# Nanobody recognition of a DUF6455 family protein from Shimia

The target is a DUF6455 family protein from Shimia, or possibly one domain of it. Its site is almost entirely helical, with acidic side chains lying beside aromatic and aliphatic ones.

Target sequence: MKFFKKIDAHGDLVEQMSDKVGVKWRKLLSDRPELAGKYRGAVMTCTHCRSVKDCKGWLAEHESAAEAPDYCLNRALLGKLAEC

The binder is a 122-residue nanobody, numbered sequentially along its chain rather than by an antibody scheme.

Starting sequence: EVQLQASGGGLVQAGGSLRLSCAASGSIFLRYSVAWYRQSPGKERELVAKSIAFFTEDADSVKGRFTISNDAAKNTVDLQMNSLKPEDTAVYYCNAVRSFRGSPSDKGENVWGQGTQVTVSS

Predicted starting complex, target first:
């Protein structure tokens, strides 16, 4: 399995999950470019997730949510970033 | 729509170094796969290096000699080329791809910059 295919797939999951919980990465990175490392880290963390099937199901069932599901390895990070 | 501008090409001696720059008109670090390609006369365009989500990888043909780097503040993706060889002579292109995701009306993007000539003399 090629590394970049894995990064692309999990980057997509991170962006979808972030959007559902109100984390706007485009604005965050425009305002604070130093957060690029946190975005890269979130994607790498997501590649270690063992609940991808549950995650995809959750994303399909929710238009928005107050917080990520409890199995999401990025839940704490996204909670901190979800401030208005 | 994102626009790309590649620059930095030129003539260099074998063993030398050169840095190419791909400047974007908007953010290319989210949802874009950004790549450098090259094309020599009579050959197909080949992938040289790519970046997604600030991760990077170079192609086997240039393994260890070329480094792609991202600058989120400047909105650039650069290609540092070291230990250049005559066979590296080509027109170099940058490319940004954003796949369709989410909305049915979102057709994605596939954008190419103009090429920049790199010539490596022996």
């Amino acid at each position: 399995m090629k590394f970049f295919k894995k990064i692309d797939a999990h980057g997509d999951l991170v962006e979808q999950m972030s959007d559902k919980v109100g984390v706007k990465w485009r604005k965050l990175l425009s305002d604070r470019p130093e957060l690029a490392g946190k975005y890269r880290g979130a994607v790498m963390t997501c590649t270690h997730c063992r609940s991808v099937k549950d995650c995809k199901g959750w994303l399909a069932e929710h238009e928005s949510a107050a917080e990520a599901p409890d199995y999401c390895l990025n839940r704490a990070l996204l909670g901190k970033l979800a401030e208005c | 729509e994102v626009q790309l501008q590649a620059s930095g090409g030129g003539l260099v001696q074998a063993g030398g170094s050169l840095r190419l720059s791909c400047a974007a008109s908007g953010s290319i670090f989210l949802r874009y796969s950004v790549a450098w390609y090259r094309q020599s006369p009579g050959k197909e365009r080949e992938l040289v290096a790519k970046s997604i989500a600030f991760f990077t990888e170079d192609a086997d043909s240039v393994k260890g000699r070329f480094t792609i780097s991202n600058d989120a503040a400047k909105n650039t993706v650069d290609l540092q080329m070291n230990s250049l060889k005559p066979e590296d002579t080509a027109v170099y292109y940058c490319n940004a791809v954003r796949s369709f995701r989410g909305s049915p009306s979102d057709k994605g993007e596939n954008v190419w910059g103009q090429g920049t000539q790199v010539t490596v003399s022996s």

At the outset, the binder's CDR1 loop lies against the target's Glu15, Trp25, Arg26, Leu29 and Tyr39. CDR2 covers a largely nonpolar surface that includes the target's Phe3, Phe4, Ile7, Val43 and Met44, and CDR3 reaches the target's Asp12.

All structures and binding outcomes described here come from computation rather than measurement. Each step makes substitutions in the template, the best binder so far.

## Step 1: arginine in place of Leu30, lysine in place of Ser33, proline in place of Arg101

In CDR1, Leu30 rests on the target's Trp25, Arg26, Leu29 and Tyr39, while Ser33 has no steady partner. Arg101 in CDR3 forms a salt bridge with the target's Asp12. Following these substitutions, the binder is predicted to bind more strongly, and it becomes the template.

Arg30 keeps the leucine's contacts and adds a salt bridge to the target's Glu15. Lys33 finds no lasting partner, and Pro101 only grazes Asp12. With one salt bridge traded for another, the gain cannot be assigned to any single change.

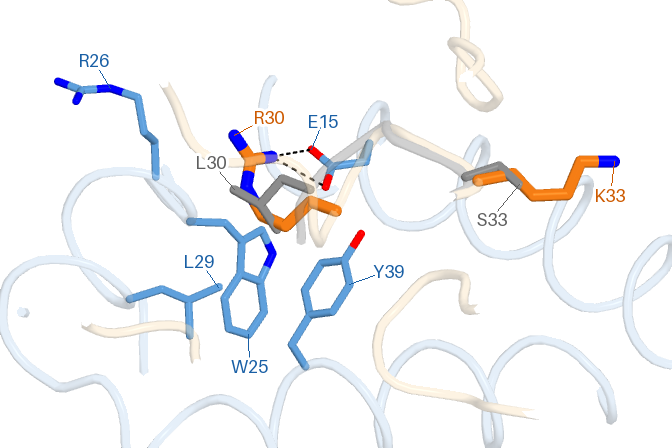
Arginine in place of Leu30 and lysine in place of Ser33 near the target's Glu15, Trp25, Arg26, Leu29 and Tyr39, with old side chains gray, new ones orange and target residues blue. These views use one predicted model apiece and draw its polar contacts as dashes; a bond that most other predictions lack is treated as absent in the text.

## Step 2: valine in place of Gly102

Gly102 in CDR3 makes no steady contact with the target. Carrying valine here, the binder is probably weaker than the template, which stands.

Val102 makes no steady contact either, so the interface offers no explanation. The loop may need glycine's backbone freedom.

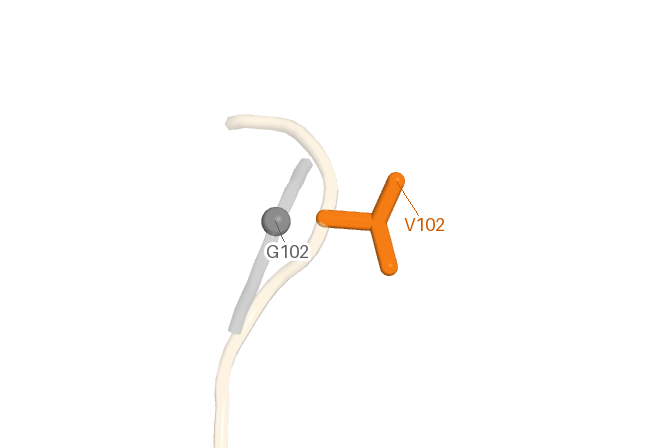
Valine in place of Gly102, with no target residue near enough to draw.

## Step 3: leucine in place of Glu57

Glu57 in CDR2 lies against the target's Phe4. Checked in silico, the leucine looks like a large downgrade and is dropped.

The variant has no reliable bound structure. Leucine would ordinarily suit an aromatic neighbor, and the cause of the loss is unclear.

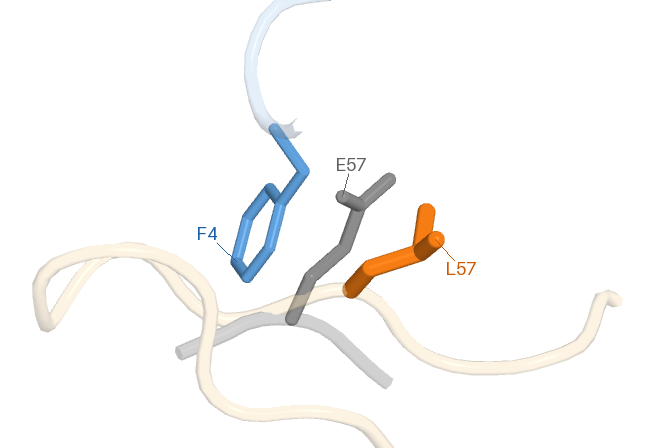
Leucine in place of Glu57 beside the target's Phe4, with the variant laid onto the earlier pose.

## Step 4: arginine in place of Ile52, glycine in place of Phe54

In CDR2, Ile52 touches the target's Phe4, Ile7 and Asp8, and Phe54 covers its Ala36, Tyr39 and Arg40. Against the template, this variant wins by a wide margin on predicted affinity and takes its place.

Arg52 lies along the target's Phe4, Ile7 and Gly11 and forms salt bridges with Asp8 and Asp12. Gly54 makes a backbone hydrogen bond to the target's Arg40, while the binder's Phe29 takes up contact with Ala36. Arginine plausibly fits because its stem covers nonpolar surface and its tip reaches two acids, although glycine may share the credit.

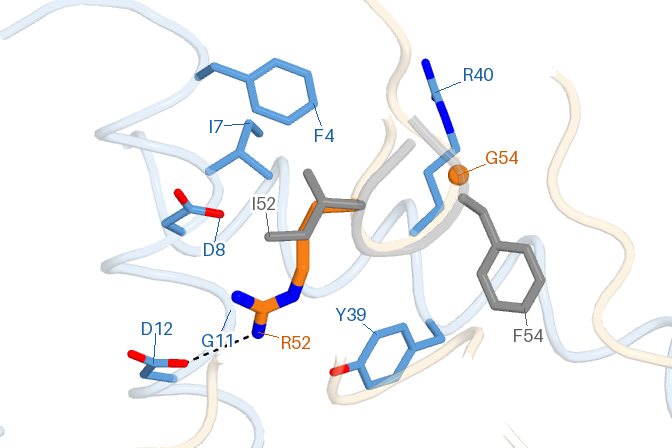
Arginine in place of Ile52 and glycine in place of Phe54 among the target's Phe4, Ile7, Asp8, Asp12, Tyr39 and Arg40.

## Step 5: leucine in place of Arg30

Arg30 now touches the target's Trp25, pairs with Glu15 and hydrogen-bonds to the backbone of Tyr39. Following the return to leucine, the binder is expected to bind more strongly, and the substitution is kept.

Leu30 settles against the target's Trp25, Arg26, Leu29 and Tyr39. In this template, nonpolar packing appears to be worth more than an exposed salt bridge.

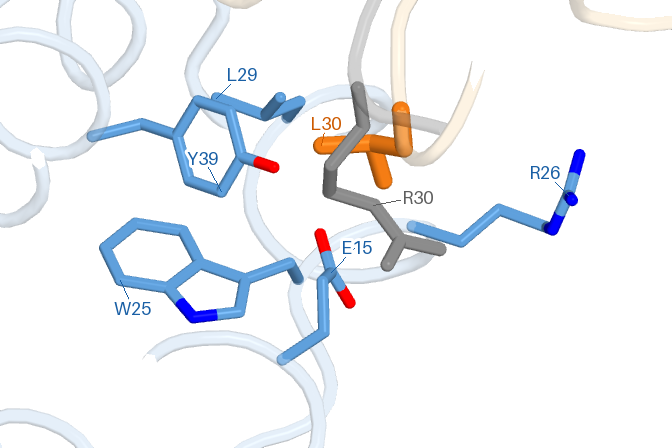
Leucine in place of Arg30 beside the target's Glu15, Trp25, Arg26, Leu29 and Tyr39.

## Step 6: tyrosine in place of Lys50, tryptophan in place of Glu57

Both CDR2 residues flank the target's Phe4. Carrying the two aromatics, the binder is probably far weaker, so the template is unchanged.

Both rings touch Phe4, and Trp57 also reaches the target's Met1. Elsewhere, Leu30 loses the target's Trp25, and the binder's Arg31 and Arg98 approach the like-charged Arg26. The added bulk may reseat the binder unfavorably.

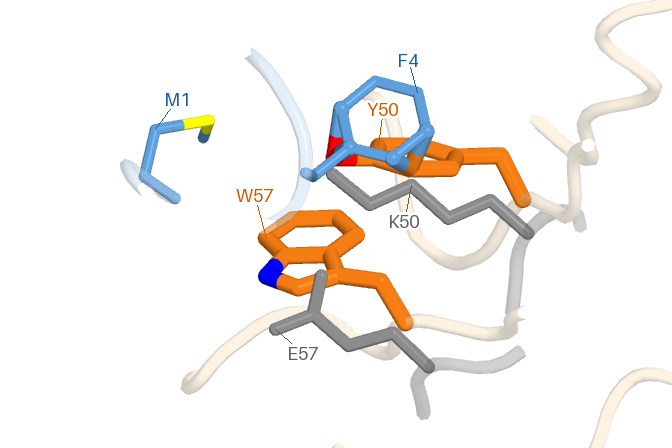
Tyrosine in place of Lys50 and tryptophan in place of Glu57 near the target's Met1 and Phe4.

## Step 7: asparagine in place of Leu30, alanine in place of Ser99

Leu30 sits among the target's Trp25, Arg26, Leu29 and Tyr39, while Ser99 in CDR3 brushes Asp12. In silico, the pair looks like a major downgrade and is set aside.

Asn30 retains only the target's Leu29 and Tyr39, and Ala99 skims Asp8 and Asp12. A polar amide is probably a poor match for leucine's greasy surroundings, though the alanine may also contribute.

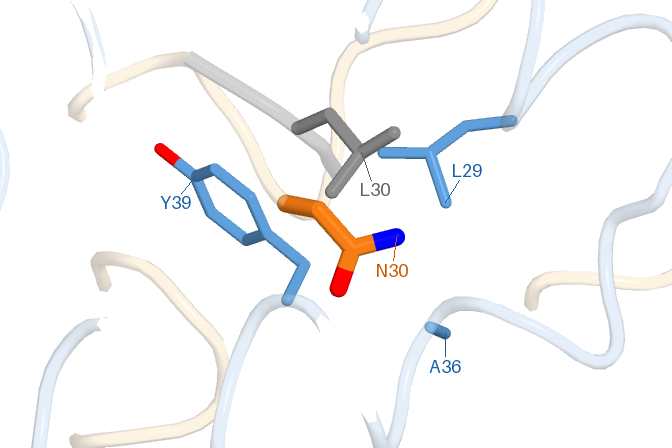
Asparagine in place of Leu30 near the target's Leu29, Ala36 and Tyr39, with the old binder laid onto the new pose.

## Step 8: tyrosine in place of both Arg52 and Glu57

Arg52 bridges the target's Asp8 and Asp12, and Glu57 touches Phe4. Against the template, the double tyrosine variant loses heavily on predicted affinity and is discarded.

No dependable pose emerges. Tyrosine cannot supply arginine's charge, which is a likely but unisolated cause.

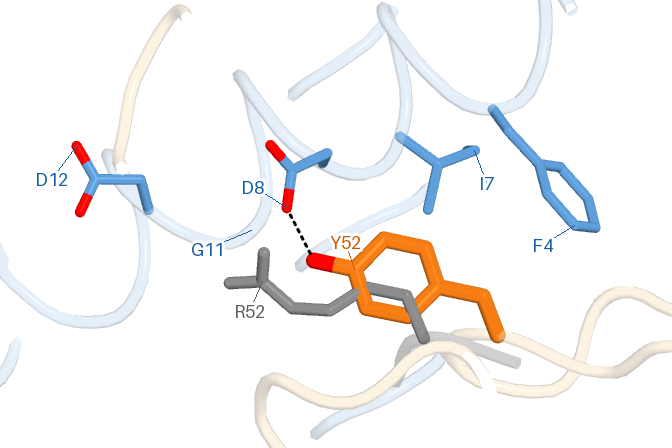
Tyrosine in place of Arg52 near the target's Phe4, Ile7, Asp8, Gly11 and Asp12.

## Step 9: serine in place of Thr56, proline in place of Ser99

Thr56 in CDR2 lightly touches the target's Phe4, as Ser99 does Asp12. Following these substitutions, modelled binding is weaker, and the template stays.

Both new residues remain peripheral, while the binder's Phe29 and Leu30 lose some target contacts. Proline may constrain CDR3, but the contacts give no clear reason.

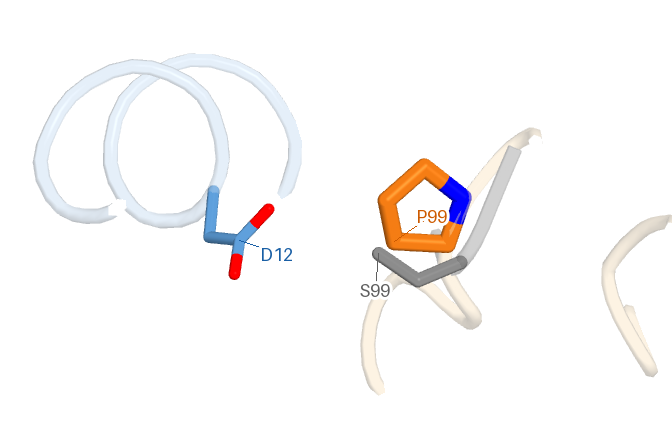
Proline in place of Ser99 near the target's Asp12, with the old binder laid onto the new pose.

## Step 10: tyrosine in place of Arg52, methionine in place of Phe55

Arg52 holds the target's two aspartates, and Phe55 in CDR2 nestles against its Phe3, Ile7, Arg40 and Met44. Carrying tyrosine and methionine, the binder is probably much weaker than the template, which is retained.

The bound arrangement is uncertain. Removing a charged anchor and an aromatic one together may leave CDR2 too little to hold.

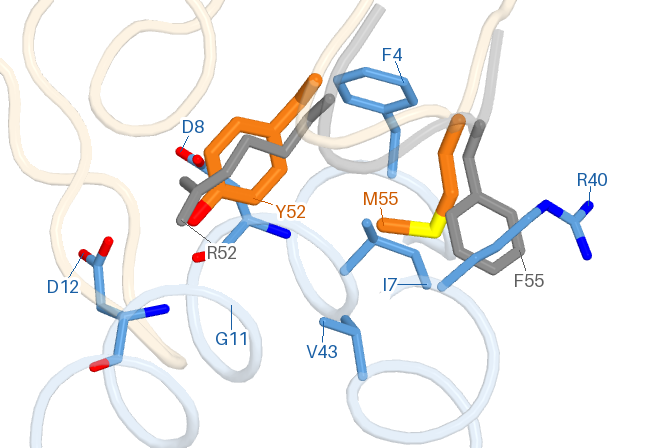
Tyrosine in place of Arg52 and methionine in place of Phe55, laid onto the earlier pose near the target's Phe4, Ile7, Asp8, Asp12, Arg40 and Val43.

## Step 11: leucine in place of Glu57, tyrosine in place of Asp58

Glu57 rests on the target's Phe4, and its neighbor Asp58 has no steady partner. Checked in silico, the pair looks like an upgrade and becomes the template.

Leu57 keeps the Phe4 contact, Tyr58 makes no lasting one, and the binder's Arg31 gains the target's Trp25 and Arg26. Shedding two negative charges may help near an acidic site. Yet leucine alone was predicted to weaken binding in step 3, so any benefit from it seems to depend on Tyr58 or the intervening substitutions.

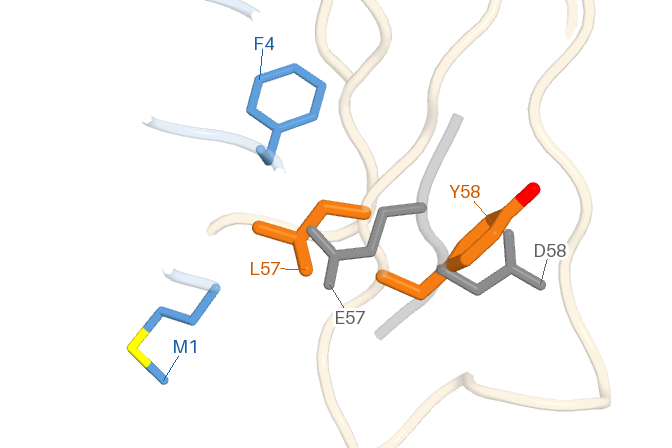
Leucine in place of Glu57 and tyrosine in place of Asp58 near the target's Met1 and Phe4.

## Step 12: isoleucine in place of Leu57

Leu57 leans on the target's Phe4. Against the template, the isoleucine variant loses badly on computed affinity, so leucine stays.

Ile57 still touches Phe4, but the binder's Ala53 loses the target's Tyr39. Branching next to the backbone may disturb CDR2, although the contacts hardly account for so large an effect.

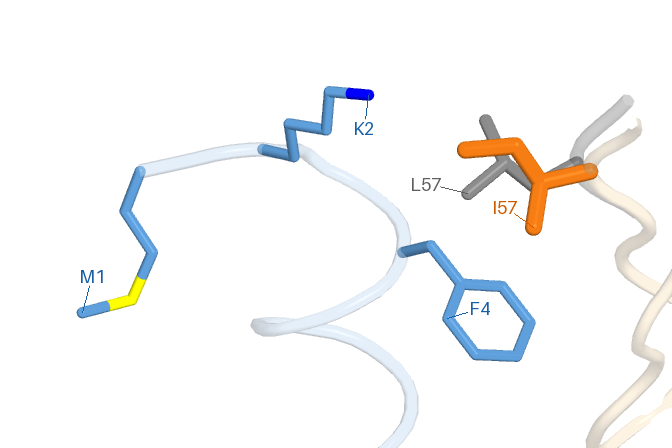
Isoleucine in place of Leu57 near the target's Met1, Lys2 and Phe4.

## Step 13: tryptophan in place of Arg31, tyrosine in place of Ala53, leucine in place of Thr56

Arg31 in CDR1 pairs with the target's Glu15 and lies across Trp25, Arg26, Leu29 and Tyr39. Ala53 in CDR2 meets the target's Tyr39 and Val43, and Thr56 grazes Phe4. Following these substitutions, predicted binding is far weaker, and none is kept.

The binder shifts on the target. Trp31 gives up the salt bridge, Tyr53 extends to the target's Ile7 and Gly11 and hydrogen-bonds to Asp12, and Leu56 stays marginal. The large rings probably gain their contacts by displacing a better fit.

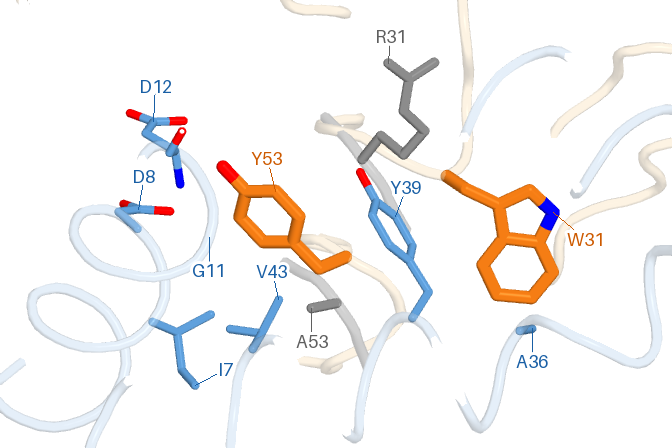
Tyrosine in place of Ala53 and tryptophan in place of Arg31 near the target's Ile7, Asp12, Ala36, Tyr39 and Val43.

## Step 14: leucine in place of Phe55, tyrosine in place of Ser99

Phe55 contacts the target's Phe3, Ile7, Arg40 and Met44, and Ser99 now hydrogen-bonds to Asp12. Carrying both substitutions, the binder is probably far weaker, and the template holds.

No trustworthy complex is obtained. Leucine may underfill the ring's space, or tyrosine may crowd the serine's.

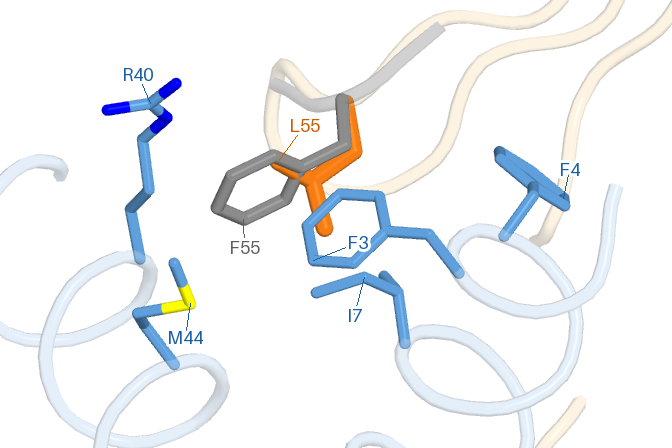
Leucine in place of Phe55, laid onto the earlier pose among the target's Phe3, Phe4, Ile7, Arg40 and Met44.

## Step 15: alanine in place of Gly54, tryptophan in place of Phe100

Gly54 just reaches the target's Arg40, and Phe100 in CDR3 lies over Asp12 and Glu15. In silico, this looks like a steep downgrade and is not carried forward.

Ala54 presses on Arg40, and Trp100 adds the target's Gln16. The extra contacts do not explain the loss, but either larger residue might strain its loop.

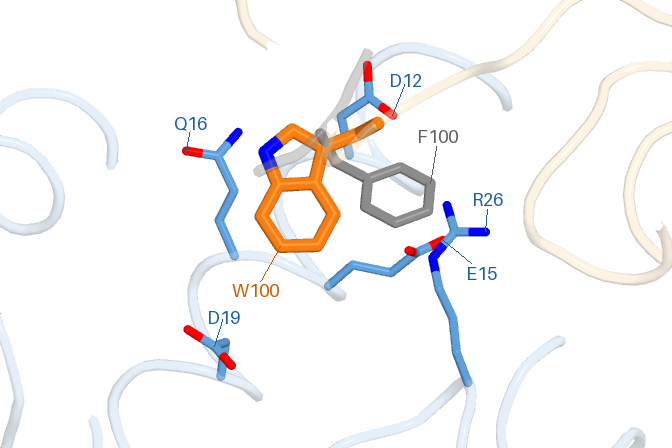
Tryptophan in place of Phe100 near the target's Asp12, Glu15, Gln16, Asp19 and Arg26.

## Step 16: valine in place of both Ala53 and Phe55, asparagine in place of Ser99

Ala53 meets the target's Tyr39 and Val43, Phe55 spans Phe3, Ile7, Arg40 and Met44, and Ser99 bonds to Asp12. Against the template, this variant loses by a wide margin on predicted affinity and is dropped.

Val53 keeps the same partners. Val55 touches the target's Phe3, Phe4 and Ile7 but misses Arg40 and Met44, and Asn99 loses the hydrogen bond. Either loss could contribute.

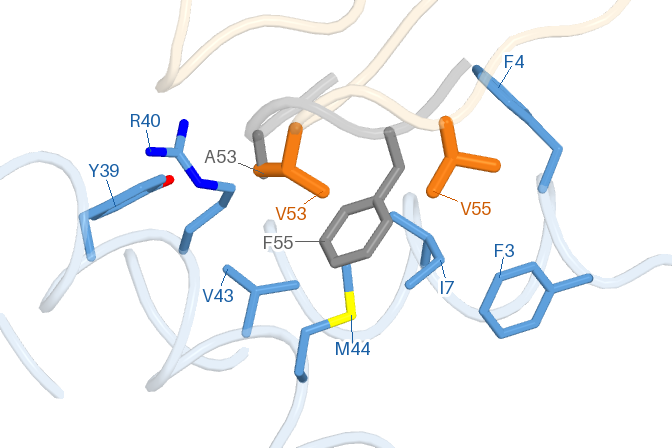
Valine in place of Phe55 and Ala53 among the target's Phe3, Phe4, Ile7, Tyr39, Arg40, Val43 and Met44.

## Step 17: serine in place of Lys33, isoleucine in place of Arg52

Lys33 now touches the target's Phe4 and pairs with Asp8. Arg52 pairs with Asp8 and Asp12 and hydrogen-bonds to the target's backbone at Asp8 and Gly11. Following the return of both starting residues, the binder is expected to bind far more weakly, so the template remains.

The variant has no well-defined pose, consistent with the aspartates needing positively charged partners.

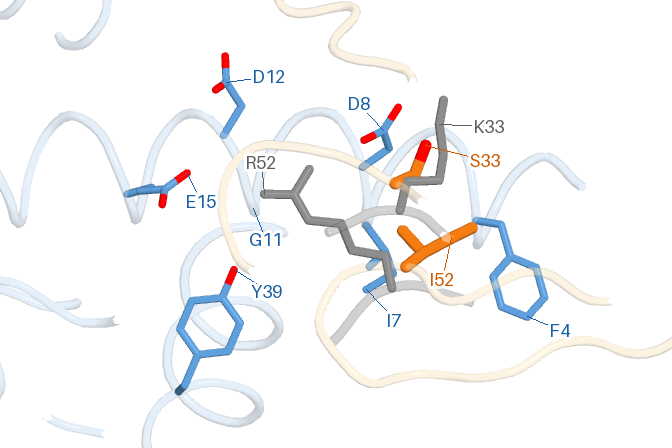
Isoleucine in place of Arg52 and serine in place of Lys33 near the target's Phe4, Ile7, Asp8, Gly11 and Asp12.

## Step 18: glutamine in place of Arg31, alanine in place of Phe55

Arg31 forms its salt bridge with the target's Glu15, and Phe55 sits against Phe3, Ile7, Arg40 and Met44. Carrying glutamine and alanine, the binder is probably much weaker, and neither is adopted.

Gln31 preserves the packing but offers Glu15 only a neutral hydrogen bond. Ala55 reaches just the target's Phe3 and Ile7. Lost charge and lost nonpolar surface are both plausible causes.

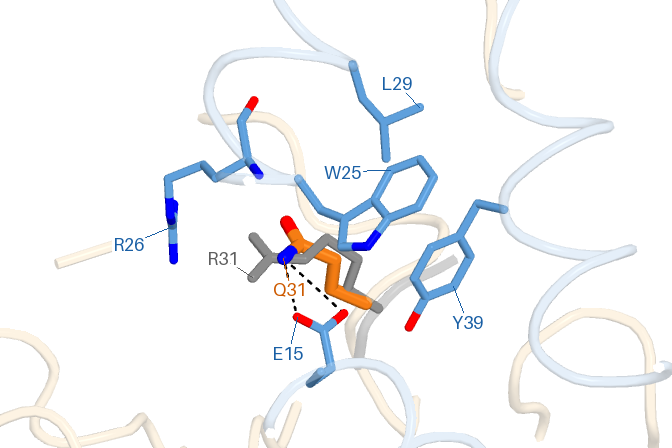
Glutamine in place of Arg31 beside the target's Glu15, Trp25, Arg26, Leu29 and Tyr39.

## The resulting complex

The best design is the template from step 11, predicted to bind far more strongly than the starting nanobody and with a confidently modelled interface. It differs from the start at Lys33, Arg52, Gly54, Leu57, Tyr58 and Pro101.

Final sequence: EVQLQASGGGLVQAGGSLRLSCAASGSIFLRYKVAWYRQSPGKERELVAKSRAGFTLYADSVKGRFTISNDAAKNTVDLQMNSLKPEDTAVYYCNAVRSFPGSPSDKGENVWGQGTQVTVSS

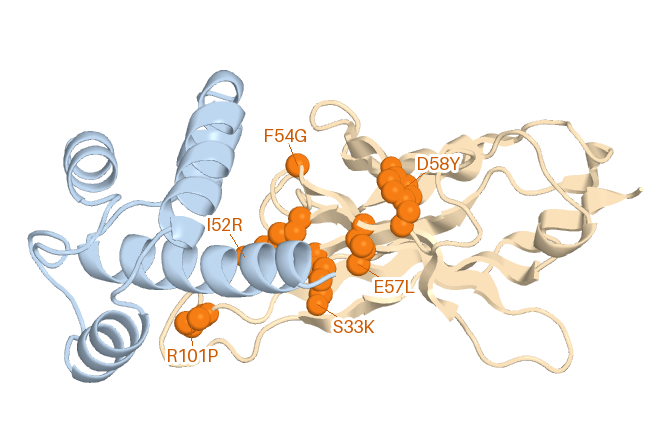
The final complex, with the target pale blue, the binder pale orange and side chains that differ from the start as orange spheres.

## What this target asks of a binder

The predictions favor long, positive side chains facing the target's acids: Arg52 at Asp8 and Asp12, Lys33 at Asp8, and Arg31 at Glu15. Nonpolar binder residues complete the interface. Phe55 spans the target's Phe3, Ile7, Arg40 and Met44, Leu30 meets its Leu29, Ala36 and Tyr39, and Leu57, in the company of Tyr58, rests on its Phe4. Small residues are favored at binder positions 53, 54, 99 and 102.

The predictions disfavor removing those positive charges, replacing Phe55 with a nonaromatic residue, putting a polar residue at binder position 30 or isoleucine at 57, and adding large rings at 50, 53, 57 or 100. Most of these preferences are inferred from combined substitutions. Only those at positions 30, 57 and 102 have support from single changes.